# Shaping a minibinder for an archease surface

A tryptophan on a short helix marks one side of this binding site on an archaeal Archease domain-containing protein, and loops and strands make up the rest. The starting design is a minibinder of 64 residues, with a helix and four strands.

Target sequence: MLPVNVFYKQKMQHTLQSTARPYVPDWMKSLGRCKYPKGEIMSSWPFGTTADIGLRVFSSSPEGVLKEAVLGMQNILLSAAEFDLPWHHSQWNIGKDDWDRMLVKVLEETLYRAEIHNEWVVDISFMLGKQLHCQVAWVDASEVEREVEIKAITRHDLQVRELGAAEQISSPYPEVPDIIGPGWIADVVFDI

Starting binder sequence: MKKKLKKKVKKLIKKKSDDGTYKPTPYKKKGKIYIALYIYNEEKDKSYLYELNLDDEKIELISE

Predicted structure:
């Protein structure tokens, strides 16, 4: 059986990807302190609890775990969407707080945007200053069919923390592999 | 030919950012390629979002 995180990522990519990817011209990357993303190593693993769905996330940075948590949540919700959907961009500002509190705020904002503003987030990135600045890409939420409903982001077993080199964390859930640092992990449980 | 747009974008980054920090993100809209250009000012703790139309060489402020 394929790992759950591989299945969820493939579902989102199949549904929302266009056949041709846009690009940034080389001259635009050399104008200053360019934050053009290079591929990050990011992984997430949904897991079933008795009545809910949990998600464990791993990345090289705390901003990366927030990104992967948002995308992982969207992938849990997603059933189908139209191909070649037009992307839109906006930005959010989230009050600075501990990483676990900001994770919850970002996930709640993501759910709120889909429900109230018809904005289905398909990509996100972060820059931490005095606030958490969020760079958001979204598609029309009416073009997205949902498989699962999330009622709330819970604080049950909530954590965002750094793993030191050679530090190992395990899980009682078989779909979640052992993870060895260095890096960052996050755990969150969704009420469905 | 793209020298004009390059100069405009470079000046914009210098004008809005204190240390030159910016992030270009490419995307497609109605078959055309756009850039979501985020420009960050650390001293003001402010991010500006511009949409660049590469075909028309137009720049539009979307959000600040």
């Amino acid at each position: 059986m394929l790992p759950v995180n591989v299945f969820y990522k493939q579902k989102m990519q199949h549904t929302l990807q266009s056949t041709a990817r846009p690009y940034v011209p080389d001259w635009m990357k050399s104008l200053g302190r360019c934050k053009y993303p290079k591929g990050e190593i990011m992984s997430s693993w949904p897991f079933g609890t008795t009545a809910d769905i949990g998600l464990r996330v791993f990345s090289s940075s705390p901003e990366g775990v927030l990104k992967e948590a948002v995308l992982g949540m969207q992938n849990i919700l997603l059933s189908a969407a139209e191909f070649d959907l037009p992307w839109h961009h906006s930005q959010w500002n989230i009050g600075k707080d501990d990483w676990d509190r900001m994770l919850v705020k970002v996930l709640e904002e993501t759910l709120y945007r889909a429900e109230i503003h018809n904005e289905w987030v398909v990509d996100i990135s972060f820059m931490l200053g005095k606030q958490l600045h969020c760079q958001v890409a979204w598609v029309d939420a009416s073009e997205v069919e949902r498989e699962v409903e999330i009622k709330a982001i819970t604080r049950h077993d909530l954590q965002v923390r750094e793993l030191g080199a050679a530090e190992q964390i395990s899980s009682p859930y078989p779909e979640v592999p052992d993870i060895i640092g260095p890096g960052w992990i996050a755990d969150v449980v969704f009420d469905i | 030919m793209k020298k004009k747009l390059k100069k405009k974008v470079k000046k914009l980054i210098k004008k809005k950012s204190d240390d030159g920090t910016y992030k270009p993100t490419p995307y497609k809209k109605k078959g055309k390629i756009y850039i979501a250009l985020y420009i960050y000012n650390e001293e003001k703790d402010k991010s500006y979002l511009y949409e660049l139309n590469l075909d028309d060489e137009k720049i539009e402020l979307i959000s600040e």

Every structure and binding effect here is computed, not measured. The binder's helix rests on target W27 and L31, its first strand pairs with the backbone of target R33 and K35, and its sheet covers target H89 and Q91. Substitutions are always in the binder, and each variant is built from and compared with the incumbent, the best design so far.

## The first strand and the loops around it

The first variant makes three substitutions: K to Q at position 23, P to W at 24 and Y to Q at 40. K23 touches target K35 and hydrogen-bonds to S125, P24 nestles among target V24, C34 and Y36, and Y40 lies on target M127 and H133. Predicted affinity is far lower. No reliable complex emerges, perhaps because tryptophan is too large for the proline's niche, though the effects cannot be separated.

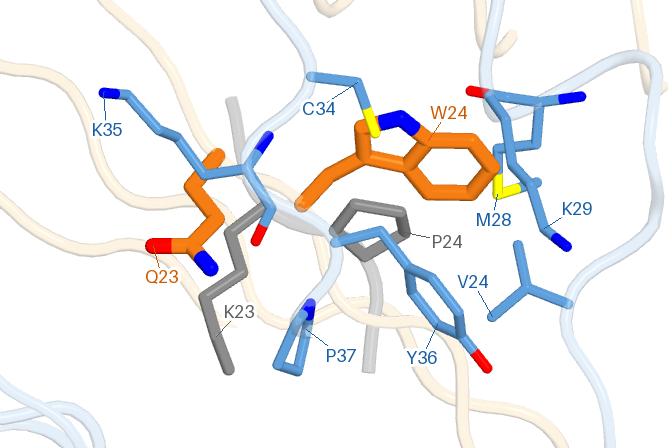
P to W at 24 and K to Q at 23 are overlaid on the earlier pose, with old side chains gray, new ones orange and target residues, including V24, C34, K35 and Y36, blue. In every panel, a dashed line is a polar contact in that particular model; the description keeps to bonds found in a majority of the models.

The next variant pairs K to Q at position 23, beside target K35, with D to H at 45. From the third strand, D45 hydrogen-bonds to target H133 and the backbone of K130 and Q131. The pair scores far below the starting design. Its placement is uncertain, but histidine plausibly cannot reproduce the bonds of a compact carboxylate.

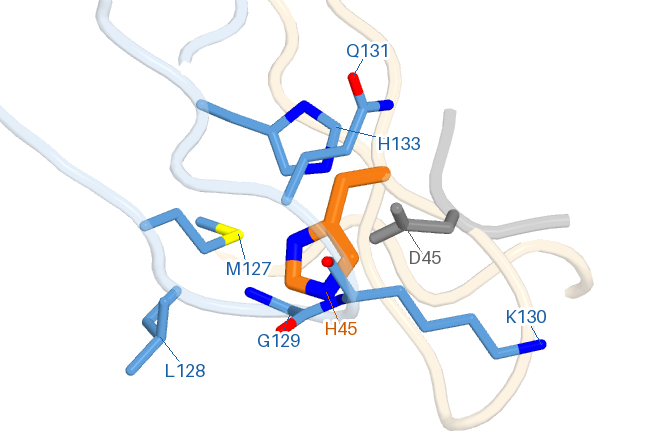
D to H at 45 is overlaid on the earlier pose near target K130, Q131 and H133.

A to G at position 36 and L to F at 54 alter residues that touch target H89 and P25, respectively. Predicted affinity is essentially unchanged, so the starting design stays. G36 has no steady contact, while F54 still meets target P25. Either both changes are tolerated or their effects cancel.

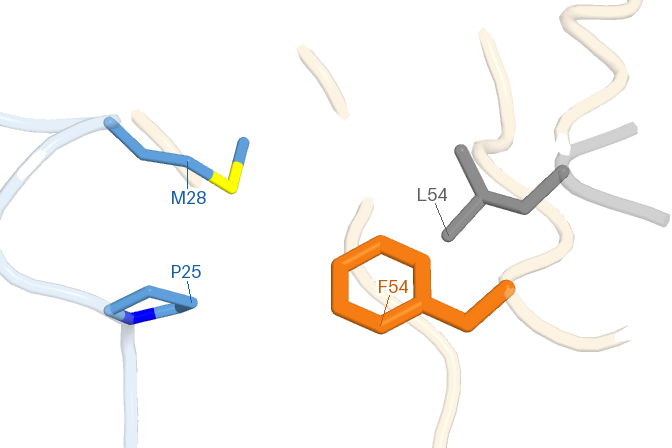
L to F at 54 is shown with target P25 and M28.

## The sheet over the target's strands

Another variant combines Y to F at position 38, D to E at 45 and S to G at 63. Y38 lies against target Q91 and Q135, D45 holds the target's K130 loop, and S63 hydrogen-bonds to target Q91. It is predicted to bind more weakly. F38 retains only target Q135, E45 loses the bonds to the loop backbone, and G63 only grazes target Q91. A thinner polar network is the likely cost.

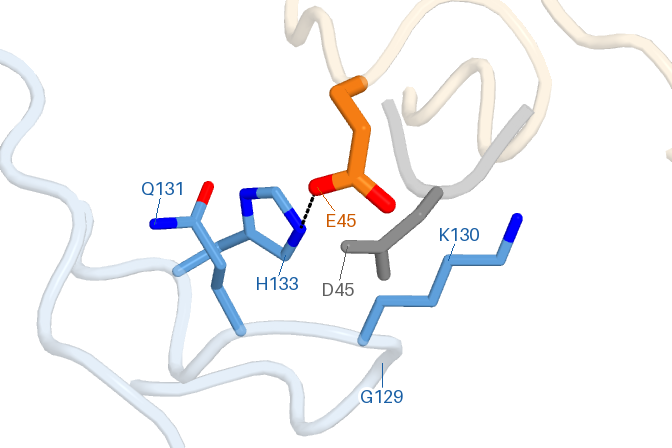
D to E at 45 is shown with target K130, Q131 and H133.

Y to L at position 38 comes with S to F at 47. Both original residues meet target Q91, the tyrosine by packing and the serine through side-chain and backbone hydrogen bonds. The predicted effect is strongly negative. With no dependable structure to inspect, crowding by the ring at 47 is only a possibility.

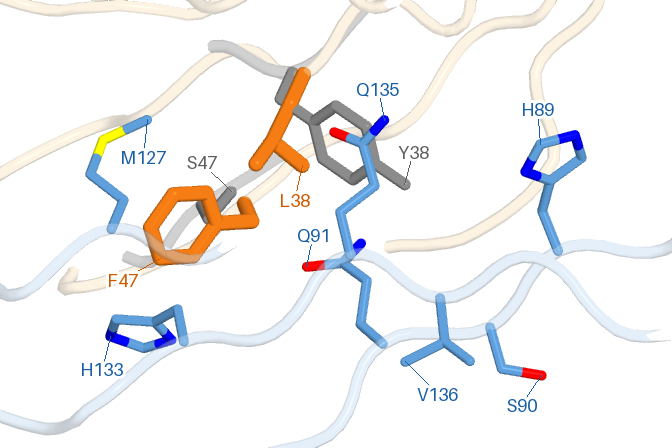
Y to L at 38 and S to F at 47 appear among target Q91, H133 and Q135.

## Around the target's helix and its flanking loops

I to A at position 13, D to G at 19 and P to K at 26 are tried together. I13 touches target L31, D19 touches target R33, and P26 fits against target P22, Y23 and V24. This is a far poorer predicted binder. It cannot be placed with confidence, possibly because several packing contacts are disturbed at once.

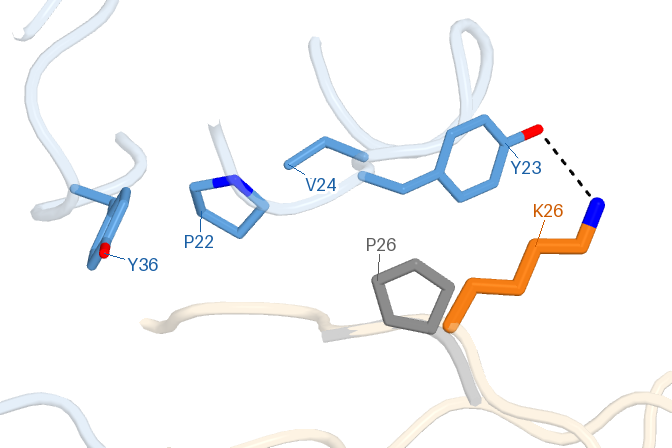
P to K at 26 is shown with target P22, Y23, V24 and Y36.

In the second strand, I to Y at position 33 accompanies Y to F at 38. I33 rests on target P22, and Y38 on target Q91 and Q135. Predicted affinity is higher, and this variant becomes the incumbent. Y33 keeps the packing and adds a hydrogen bond to the backbone of target Y23, while F38 lies against target M127, H133, C134 and Q135. Losing the hydroxyl may let the ring settle differently, but F38 also appeared in a poorer variant, so it cannot take sole credit.

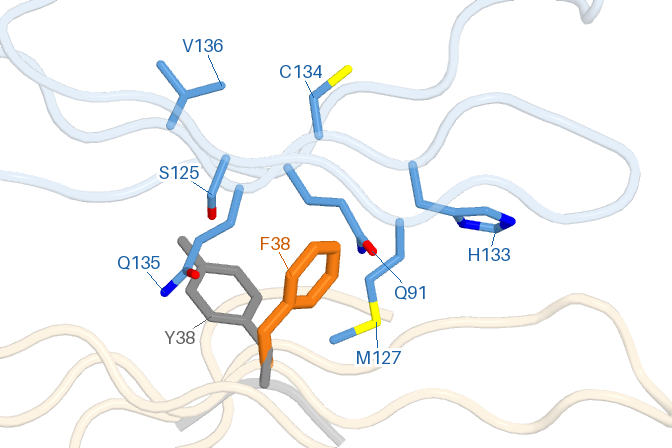
Y to F at 38 is shown with target Q91, M127, H133, C134 and Q135.

The following variant has Y to W at position 22, T to M at 25 and K to R at 30. Y22 packs along target L31 to C34 and bonds to the backbone of M28 through L31. T25 hydrogen-bonds to target Q135, and K30 touches target P86. The variant scores above the incumbent and replaces it. W22 preserves the strand pairing and the bond to target L31 while packing against target M28 and C34. M25 reaches target D123, I124 and Q135, and R30 makes little contact. Larger nonpolar surfaces may more than repay the lost hydrogen bonds.

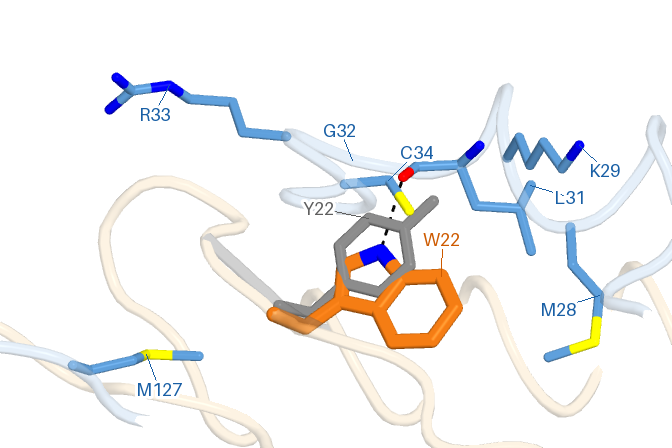
Y to W at 22 is shown with target M28, L31, R33 and C34.

## Both ends of the first strand

K to Q at position 23 is now paired with D to S at 45. Here K23 touches target K35 and M127 and bonds to the backbone of F126, while D45 bonds to target H133 and the K130 backbone. Binding is predicted to be much weaker. No trustworthy arrangement results; serine may be too short to span the aspartate's partners.

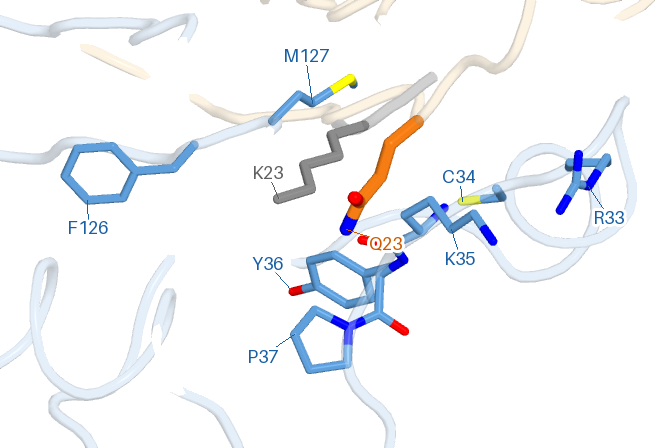
K to Q at 23 is overlaid on the earlier pose near target K35, F126 and M127.

K to Q at position 29 changes a residue that only brushes target W87, and I to V at 35 shortens one lying on target V24 and M28. The predicted effect is positive, and both are carried forward. Q29 packs against target P86 and hydrogen-bonds to the W87 backbone, whereas V35 keeps only target M28. The amide's new bond seems the likelier source of the gain.

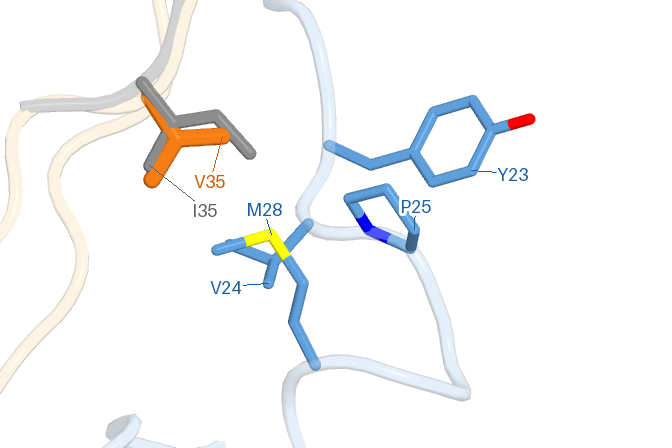
I to V at 35 is shown with target V24 and M28.

Next come K to Q at position 23, Y to F at 40 and E to D at 42. K23 still bonds to the backbone of target F126, Y40 covers target M127 and H133, and loop residue E42 has no steady partner. This variant is predicted to bind more tightly and becomes the incumbent. Q23 hydrogen-bonds to target Q135, as does the backbone of binder A36. F40 keeps the ring's contacts, and D42 just reaches target G129. Glutamine at 23 is evidently acceptable here, which suggests that its earlier companions at 24, 40 or 45 contributed to those losses, although the background also differs.

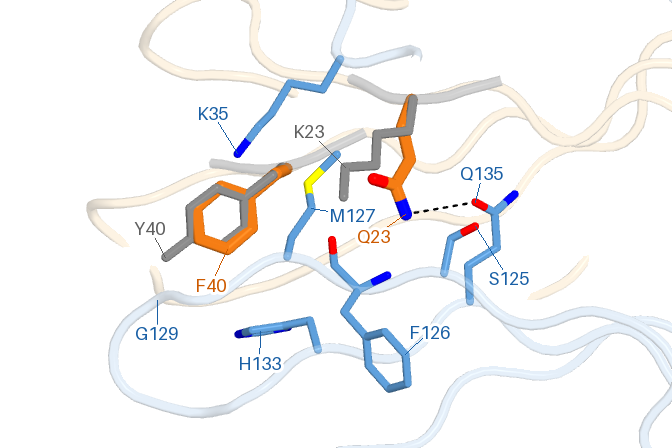
K to Q at 23 and Y to F at 40 appear with target K35, M127, H133 and Q135.

G to Y at position 20 is combined with Q to V at 29. G20 forms a backbone hydrogen bond with target R33, and Q29 bonds to the backbone of target W87. Predicted affinity is lower. Y20 scarcely meets target R33, which also loses a salt bridge with binder D19, and V29 touches target W87 without bonding to it. These lost polar links probably explain the decline.

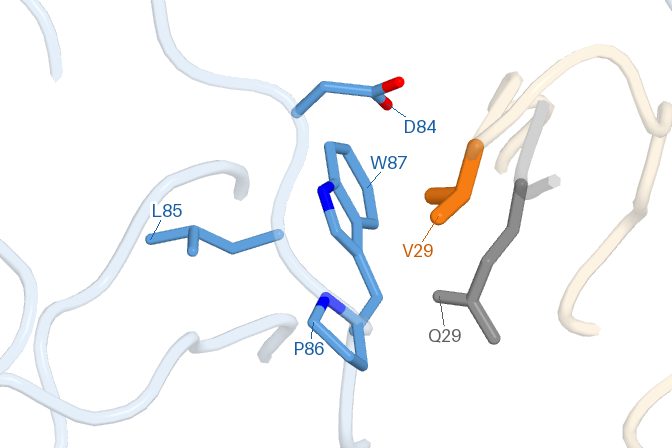
Q to V at 29 is shown with target P86 and W87.

A further variant makes D to Q at position 19, T to Q at 21 and Q to W at 29. D19 forms the salt bridge with target R33, T21 touches target K35 and M127, and Q29 engages target P86 and W87. It scores far below the incumbent. The complex is too uncertain to read, but removing both the charge at 19 and the amide at 29 could be responsible.

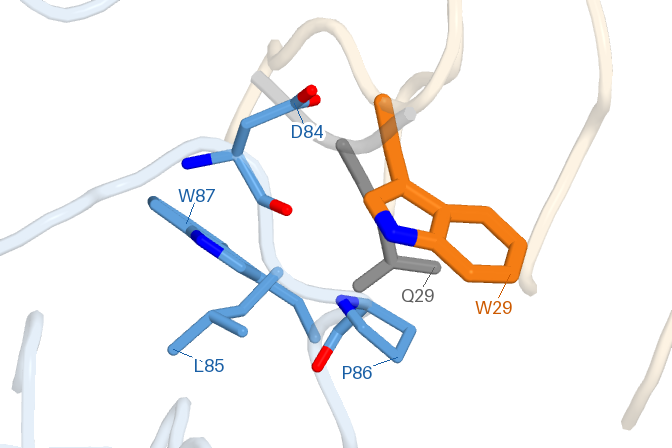
Q to W at 29 is shown with target D84, L85, P86 and W87.

## The binder's later strands

D to N at position 45, L to D at 52 and E to K at 64 each alter a charge. D45 bonds to target K130, Q131 and H133, L52 rests on target M28, and E64 skims target Q91. Predicted affinity is much lower. N45 retains only target Q131, D52 largely leaves target M28, and K64 makes only glancing contact. A weaker hold on the loop and a carboxylate beside nonpolar methionine are both plausible causes.

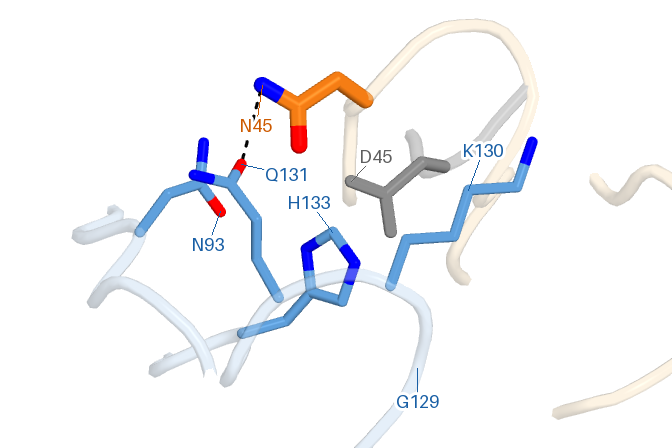
D to N at 45 is shown with target K130, Q131 and H133.

L to I at position 37 is paired with S to A at 63. L37 lightly contacts target M28 and Q135, and S63 hydrogen-bonds to target Q91. The result is a far poorer predicted binder. No reliable contacts are available to explain so large a drop, though the missing hydroxyl or altered packing within the binder might contribute.

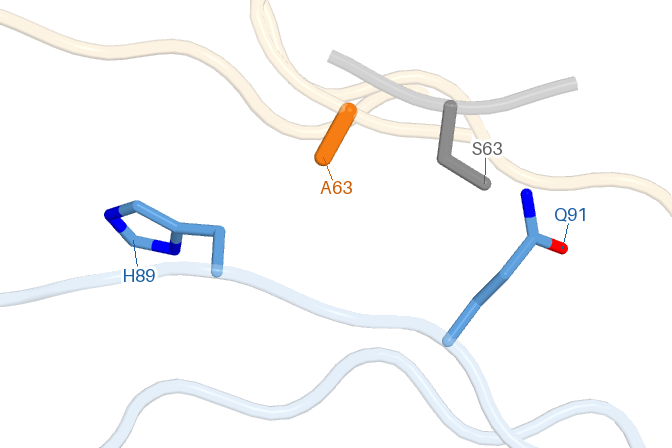
S to A at 63 is overlaid on the earlier pose near target H89 and Q91.

## The whole interface

The best design is the incumbent established by Q23, F40 and D42, which also carries W22, M25, Q29, R30, Y33, V35 and F38. Its predicted affinity is far higher than the starting design's, and its interface is modelled with confidence.

Final binder sequence: MKKKLKKKVKKLIKKKSDDGTWQPMPYKQRGKYYVALFIFNDEKDKSYLYELNLDDEKIELISE

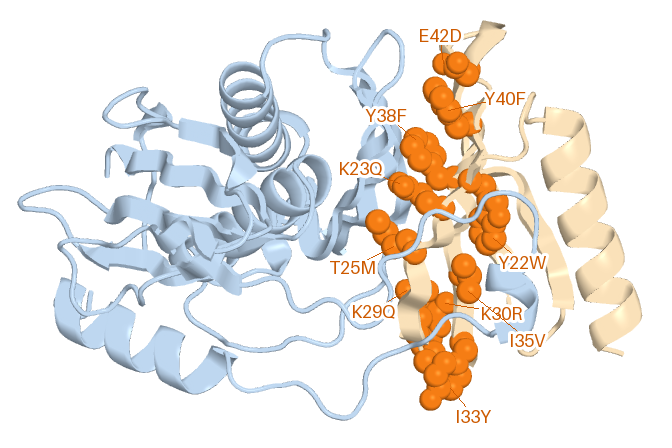
The final complex shows the target in pale blue and the binder in pale orange, with side chains that differ from the start as orange spheres.

Because substitutions came in groups, preferences at single positions remain inferences. The predictions favor a binder that pairs its backbone with target R33 and K35 and lays a helix over target W27 and L31. Around this frame they favor nonpolar packing: tryptophan at 22, valine at 35 and leucine at 52 on target M28, prolines at 24 and 26 near target V24, and methionine at 25 by target I124. Aromatic rings suit position 33 beside target Y23, and positions 38 and 40 over target H133.

The favored polar residues are aspartate at 19 for target R33, glutamine at 23 for target Q135, glutamine at 29 for the target W87 backbone, aspartate at 45 for the target K130 loop, and serines at 47 and 63 near target Q91. Every variant that replaces binder D19, D45 or S63 has lower predicted affinity, even when the change is conservative. The predictions also argue against bulky rings at 20, 24, 29 and 47, and against charges in the nonpolar contacts at 26 and 52.